Interviewer: The target is Barstar family protein, from Clostridiales bacterium. I'll read both chains in, starting with the target.

Target sequence: MNIYLLDGKDMTNRDEAYRVIAREMNLPEWFGNNLDALYDCLSEQSKDTAVIFVNTAIAEENLGEYSEKMLACFRDAAQECGYFFKEKR

Starting binder sequence: SILEEAKEFLKGAETTEEAIDLAIEFLVKLMGKYGVSSDEIEKDYEEVKENKEDSEAEKYKKIHKIVKKAFSLIGLTKYAGNFFLLIFQ

A model of the two together, with the target as the first chain:
């Protein structure tokens, strides 16, 4: 099982948020830093995947409404692919 | 099953920190049943609790490593991932 821990405290702006996600989830160097690219990568994860996203309240403070769009990508991909996703404020 | 017993043992934890404490206690008891010393796991957990510089995600990564080590020592490595996820249920 691949378990990824993401920390909203490290996501001080959009560029940093994508850098954290790409680093923690070992995304390829050509990963596009946008919501479409994010959803595609999340939807390509194996069924034996788990993502735990902590400090989402801090991510919201830093990213505003964009943080909810990112979280929606995680929720939708996990639901579609049938893997574990947990968010903690 | 081991995971069903663990889930019941963690029942009633109201915080992630409480769930972690219970998870480590369960592992110590389980290792005892397999005749394997839990001293190394207990020392590792004390070090995690004493570290004040770790972020929340860094702490959870260390707990995951402790869980993997415990299951590796008793020869049940396939349970480690799903056991760790019980902490966040």
């Amino acid at each position: 099982m691949n378990i990824y821990l993401l920390d909203g405290k490290d996501m001080t702006n959009r560029d940093e948020a994508y850098r954290v996600i790409a680093r923690e989830m070992n995304l390829p160097e050509w990963f596009g830093n946008n919501l479409d690219a994010l959803y595609d990568c999340l939807s390509e994860q194996s069924k034996d995947t788990a993502v735990i996203f902590v400090n989402t309240a801090i991510a919201e403070e830093n990213l505003g409404e964009y943080s909810e769009k990112m979280l929606a990508c995680f929720r939708d991909a996990a639901q579609e692919c049938g893997y574990f996703f947990k968010e903690k404020r | 099953s081991i995971l069903e017993e663990a889930k019941e043992f963690l029942k009633g934890a109201e915080t992630t920190e409480e769930a972690i404490d219970l998870a480590i206690e369960f592992l110590v008891k389980l290792m005892g049943k397999y005749g394997v010393s839990s001293d190394e796991i207990e020392k590792d957990y004390e070090e995690v609790k004493e570290n004040k510089e770790d972020s929340e995600a860094e702490k959870y990564k260390k707990i995951h490593k402790i869980v993997k080590k415990a299951f590796s020592l008793i020869g049940l490595t396939k349970y480690a991932g799903n056991f760790f996820l019980l902490i966040f249920q």

Designer: Everything we say here about structure and binding is computed by models; none of it has been measured at the bench.

Interviewer: The first round is Y60K, on the binder's helix 4. Is predicted binding to the target lower or higher after it?

Designer: Lower, and by a large margin, so the baseline stays as it is. Y60 lies against the target's L5 and V54, two greasy side chains on its strands. With lysine there, the model can't settle on a placement, so no new contacts can be read. My inference is that a charged side chain is a poor partner for that greasy pair.

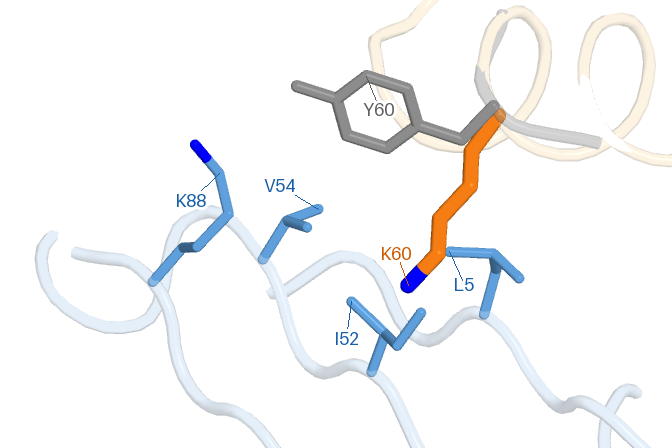
Y60K on the binder, with the old side chain in gray, the new one in orange and the target's L5, I52, V54 and K88 in blue. The close-ups each come from a single predicted structure, whose polar contacts are dashed; the text follows the consensus of the predictions, so the two can differ.

Interviewer: Same position, opposite charge: Y60D. Is that harmful or helpful to the modelled complex?

Designer: Harmful, by a plain margin, and the baseline is unchanged. The tyrosine's contacts with the target's L5 and V54 are again the ones at stake, and the aspartate has no reliable modelled position. Aspartate is small as well as charged, so it probably can't replace the aromatic ring's greasy surface. The target's K88 is nearby, but any attraction to it doesn't rescue the prediction.

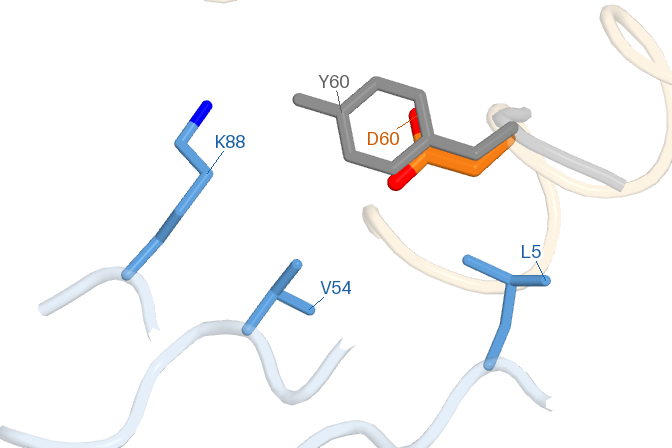
Y60D on the binder, shown with the target's L5, V54 and K88.

Interviewer: Now helix 5, with F84H. Should it go into the affinity-maturation round?

Designer: No; it is predicted to undermine binding severely. The binder's F84 rests on the target's I3, a strand residue. The histidine can't be placed with confidence, so that contact can't be counted on. Histidine is still aromatic but much more polar, which probably suits an isoleucine less well. We keep the baseline.

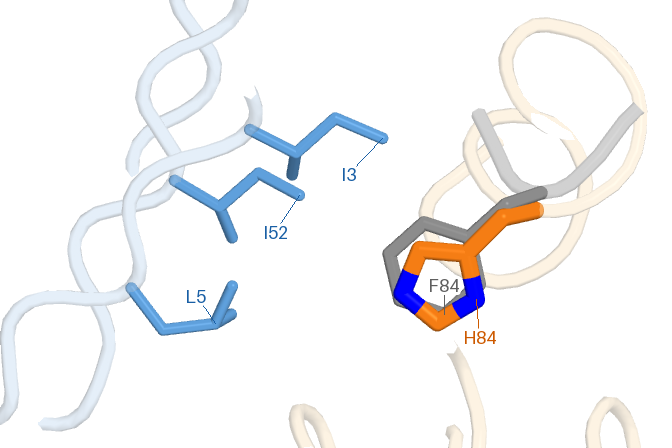
F84H on the binder, with the target's I3, L5 and I52.

Interviewer: Next is a pair on helix 4, E56Q/Y60D. Does it undermine what the baseline already does well against the target?

Designer: Yes, badly, according to the prediction, so it isn't carried forward. In the baseline, E56 touches the target's V54 and forms a salt bridge with its K88, while Y60 covers L5 and V54. Neither new side chain gets a dependable placement. Glutamine has no charge to offer K88, which probably hurts, but Y60D is already unfavorable alone, and this round can't say how much each replacement contributes.

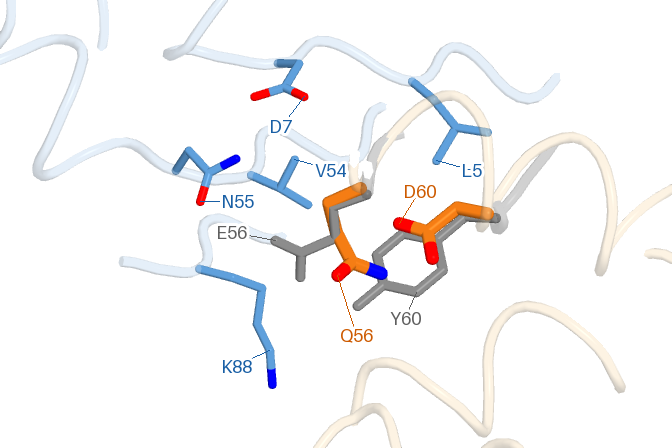
E56Q/Y60D on the binder, with the target's L5, D7, V54, N55 and K88.

Interviewer: Another pair, H64Y/F84V, spans helices 4 and 5. Would it likely compromise the binder's hold on the target?

Designer: Yes, the predicted hold is plainly weaker, and the baseline stands. Both original side chains press on the target's I3, H64 from one helix and F84 from the other. Neither tyrosine nor valine is positioned confidently. Valine is much smaller than phenylalanine and may cover less of I3, but with both positions changed together, the loss can't be assigned to either one.

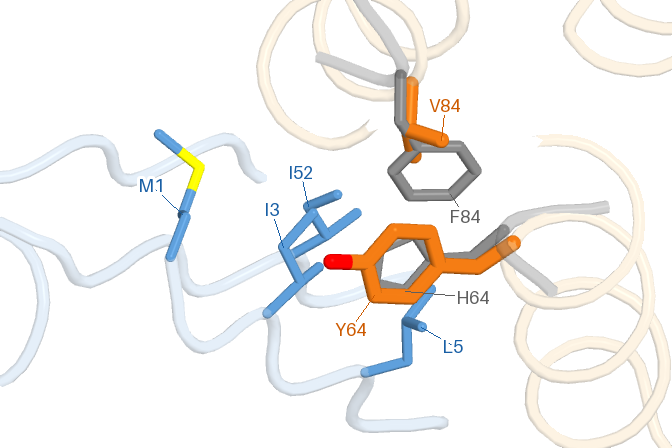
H64Y/F84V on the binder, with the target's M1, I3, L5 and I52.

Interviewer: Back on helix 4, we have A57F. Is predicted binding lower or higher?

Designer: Much lower, so we stay with the baseline. A57 is a tiny side chain sitting against the target's D7. Phenylalanine is far larger, and the model finds no trustworthy position for it. The likely reading is that there is little spare room here, and a big greasy ring beside an acidic residue is no obvious gain either.

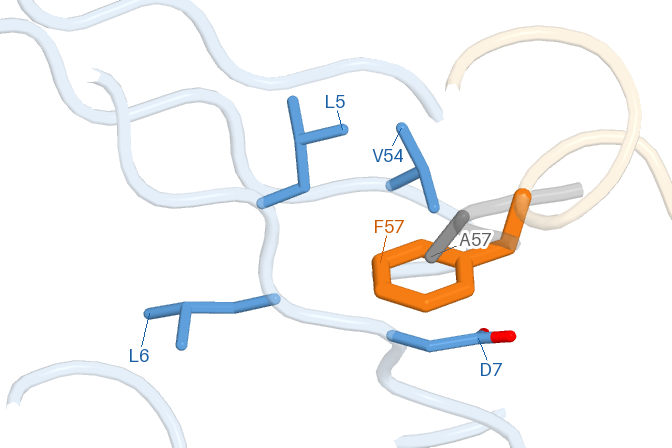
A57F on the binder, with the target's L5, L6, D7 and V54.

Interviewer: E56D keeps the negative charge. Harmful or helpful to the modelled complex?

Designer: Harmful, plainly though not drastically, and it is left out of the baseline. The glutamate touches the target's V54 and pairs with K88. The aspartate hydrogen-bonds to the target's N55 instead, and both earlier contacts go. The hydrogen bond from T16, on the binder's helix 2, to K88 disappears too. Aspartate is shorter, so it probably can't serve V54 and K88 together as glutamate does.

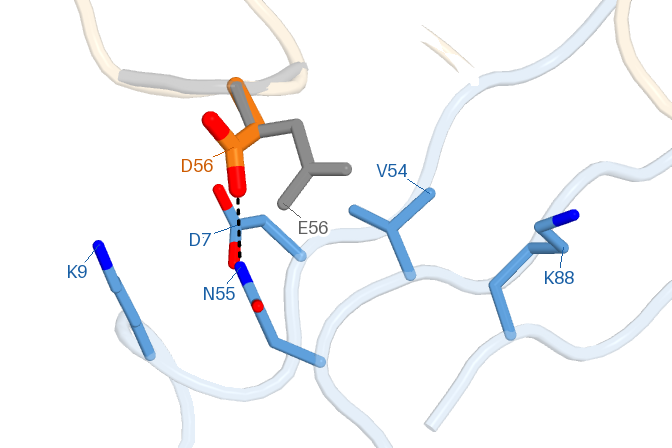
E56D on the binder, with the target's D7, K9, V54, N55 and K88.

Interviewer: E4L is on helix 1. Should it go into the affinity-maturation round?

Designer: Yes; predicted binding improves by a large margin, and E4L joins the baseline. Neither the glutamate nor the leucine has a steady contact with the target. Elsewhere, E56 gains a hydrogen bond to the target's N55, and the backbone of A57 gains one to D7. Those gains accompany the replacement, but the contacts don't show how a change at position 4 would produce them, so the cause stays open.

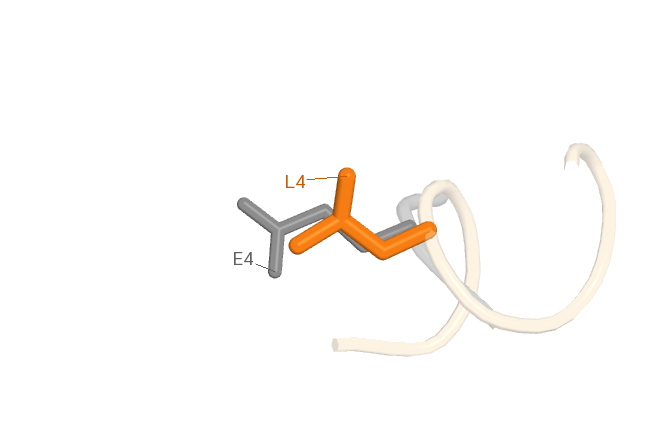
E4L on the binder, with no target residue close enough to be drawn.

Interviewer: With E4L in place, the next round is A57W. Does it undermine what the baseline already does well?

Designer: Yes, heavily, in the prediction, and the baseline stays put. The alanine touches the target's D7 and hydrogen-bonds to it through its backbone. Tryptophan reaches more of the target, namely L5, D7 and E24, but that backbone bond goes. So do E56's contact with V54 and Y60's contact with L5. The large ring probably displaces its neighbors, costing more than its own contacts return.

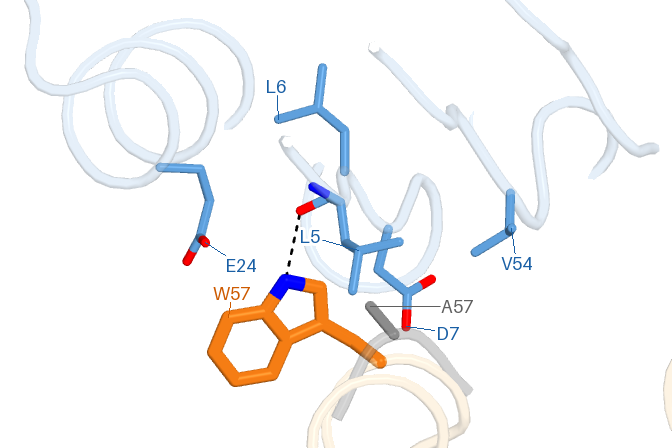
A57W on the binder, with the target's L5, L6, D7, E24 and V54.

Interviewer: Y60L puts a greasy, non-aromatic side chain at position 60. Would it likely compromise the hold on the target?

Designer: Unlikely; the predicted hold is about the same. With no clear gain, the baseline keeps its tyrosine. In the current baseline Y60 touches the target's L5, V54 and K88, whereas leucine keeps only L5. Meanwhile F88, on the binder's helix 5, picks up contact with the target's K86 and a backbone hydrogen bond to it. Those gains may offset the losses, and leucine is at least greasy enough to suit L5.

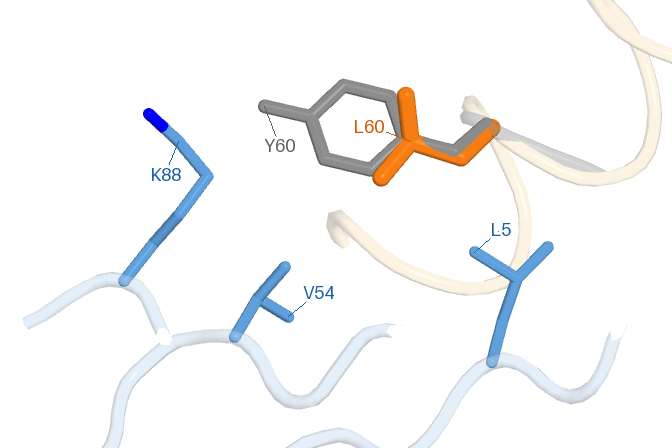
Y60L on the binder, with the target's L5, V54 and K88.

Interviewer: Y60V is a smaller greasy option. Is predicted binding lower or higher?

Designer: Much lower, so the baseline is unchanged. Tyrosine's contacts with the target's L5, V54 and K88 have no dependable replacement, because the valine isn't confidently placed. Set beside leucine, this suggests that being greasy isn't enough: valine is smaller and probably falls short of the surface that tyrosine covers.

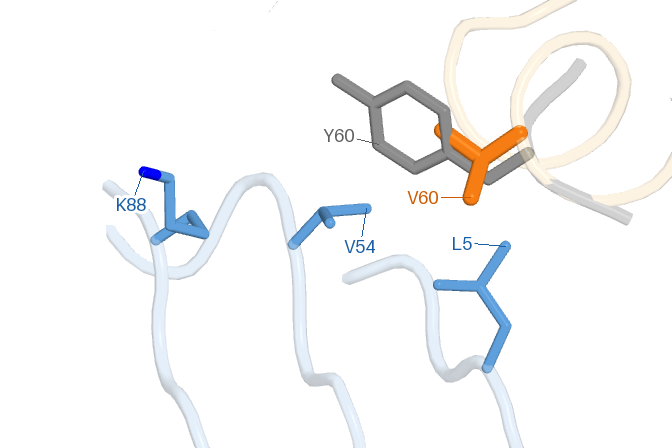
Y60V on the binder, with the target's L5, V54 and K88.

Interviewer: A57V/F88Y changes helix 4 and helix 5 together. Harmful or helpful to the modelled complex?

Designer: Harmful, and strongly so; we retain the baseline. A57 touches the target's D7 and bonds to it through its backbone, while F88 lies on I52 and K88. Neither valine nor tyrosine has a reliable modelled position. Valine adds bulk at a tight spot, and tyrosine adds a polar group next to I52; either could matter, but the pair doesn't separate them.

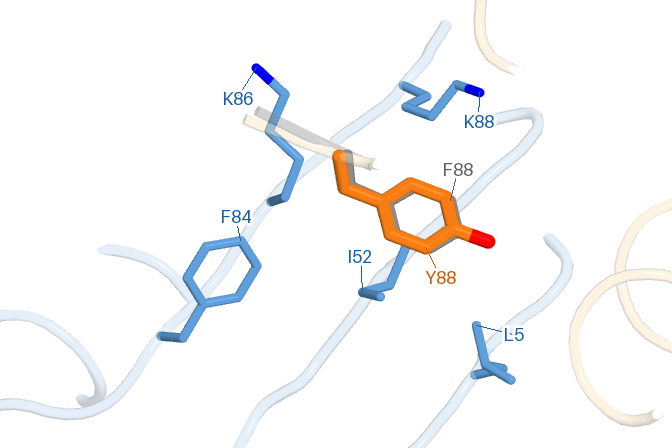
F88Y, from the A57V/F88Y round, with the target's L5, I52, F84, K86 and K88.

Interviewer: S55G is in the loop just before helix 4. Should it go into the affinity-maturation round?

Designer: Yes; the prediction favors it by a plain margin, and S55G enters the baseline. The residue itself explains little, since serine and glycine both make only a marginal contact with the target's D7. The visible change is at F88, which gains contact with the target's K86 and a backbone hydrogen bond to it. Glycine makes a loop more flexible, which might help the chain settle, though the contacts don't prove that.

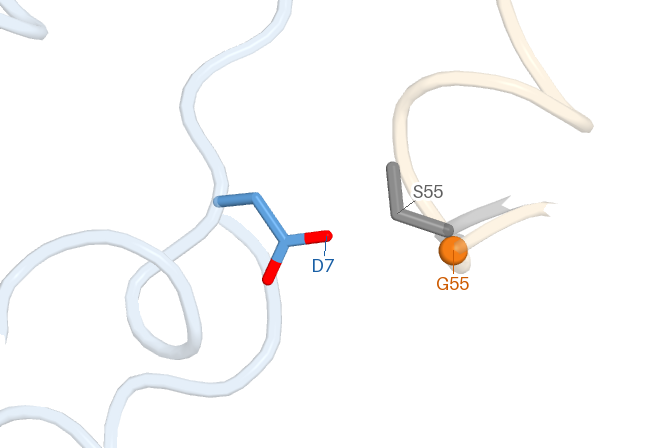
S55G on the binder, with the target's D7.

Interviewer: Now E42Q/H64W, on helices 3 and 4. Does it undermine what the baseline already does well?

Designer: No, it builds on it: predicted binding is plainly better, and both replacements are carried forward. Position 42 has no steady contact with the target before or after. At position 64, histidine and tryptophan both sit on the target's I3. A57 gains contact with L5, while F88 loses its contact with K86. Tryptophan's larger aromatic surface probably suits I3, but no round tests H64W alone, so the credit remains shared.

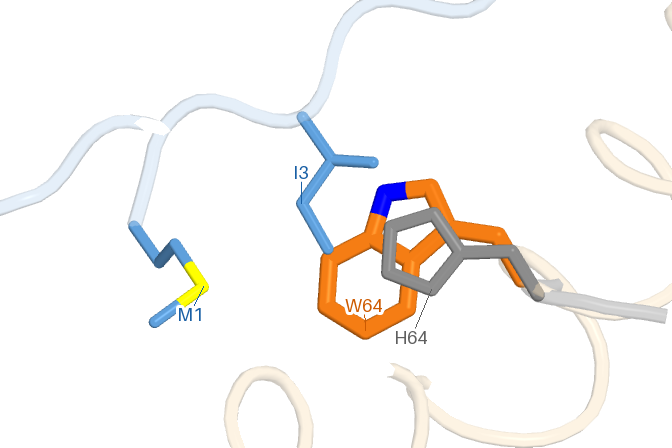
H64W, from the E42Q/H64W round, with the target's M1 and I3.

Interviewer: Y60I/K61N changes two neighbors on helix 4. Would it likely compromise the hold on the target?

Designer: Yes, the predicted hold weakens greatly, and the baseline stays. Y60 covers the target's L5, V54 and K88; isoleucine keeps only L5. K61 touches L5 and forms a salt bridge with E24; asparagine makes just a slight contact with L5. E56's salt bridge with K88 is also lost, as are A57's contact with L5 and its backbone bond to D7, though T16 gains contact with K88. Asparagine has no charge to pair with E24, a likely part of the cost, but the two replacements can't be separated.

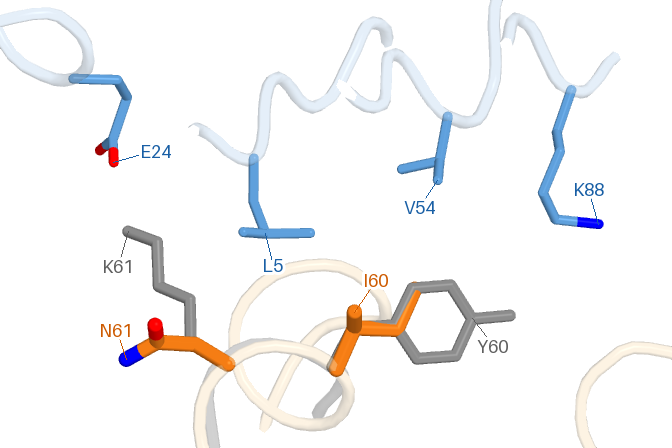
Y60I/K61N on the binder, with the target's L5, E24, V54 and K88.

Interviewer: And Y60F, which removes only the tyrosine's hydroxyl. Is predicted binding lower or higher?

Designer: Lower, by a plain margin, so the baseline keeps Y60. Phenylalanine touches the same three target residues, L5, V54 and K88, so the contacts don't explain the drop. The only chemical difference is the hydroxyl, which suggests that its polarity is useful here, though no specific bond shows up to confirm it.

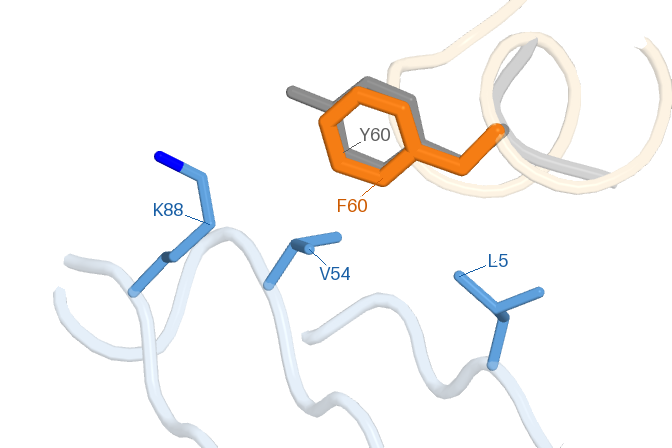
Y60F on the binder, with the target's L5, V54 and K88.

Interviewer: So which design comes out best overall?

Designer: The baseline as it now stands: the start plus E4L, S55G, E42Q and H64W. It is predicted to bind far better than the starting design, and its modelled interface is confident.

Final binder sequence: SILLEAKEFLKGAETTEEAIDLAIEFLVKLMGKYGVSSDEIQKDYEEVKENKEDGEAEKYKKIWKIVKKAFSLIGLTKYAGNFFLLIFQ

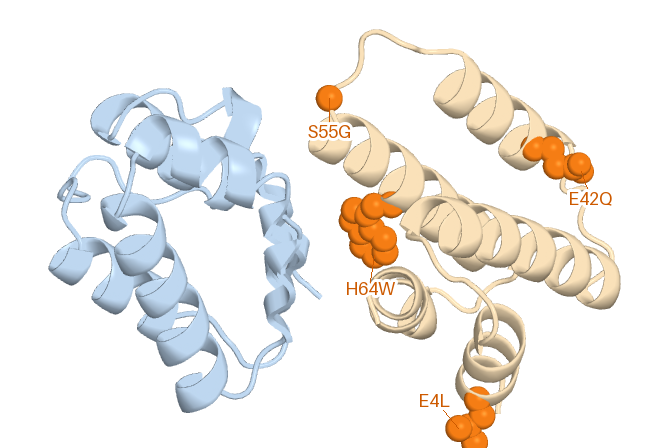
The whole final complex, with the target in pale blue, the binder in pale orange and the side chains that differ from the start as orange spheres.

Interviewer: What does this target want from a binder, then?

Designer: The predictions favor a helix laid across the target's strands, greasy where they are greasy and charged where they are charged. On helix 4, position 60 needs a large side chain to cover L5 and V54. Tyrosine is the safest choice and leucine comes out level, while lysine, aspartate, valine and even phenylalanine do worse. Isoleucine has been tried only alongside K61N, so its own effect is uncertain.

Position 57 wants to stay small, next to D7. Phenylalanine and tryptophan are both strongly unfavorable, and valine fails too, though only in company with F88Y. Position 56 favors glutamate, long enough to touch V54 and charged to pair with K88; aspartate does worse, and glutamine has been seen only with Y60D. K61 pairs with E24 and is best kept, with the caution that its one replacement came alongside Y60I.

Around I3, the predictions favor aromatic surface: phenylalanine at 84 rather than histidine, and probably tryptophan at 64, though that arrived with E42Q. F88 sits on I52 and K88, and keeping it is the cautious choice, since its only replacement was also part of a pair.

Interviewer: And away from the contact surface?

Designer: Don't ignore it. E4L gives a large predicted gain without touching the target, and S55G helps while barely touching it. The contacts don't fully explain either one, so they are reasons to test such positions, not rules about which residue to put there.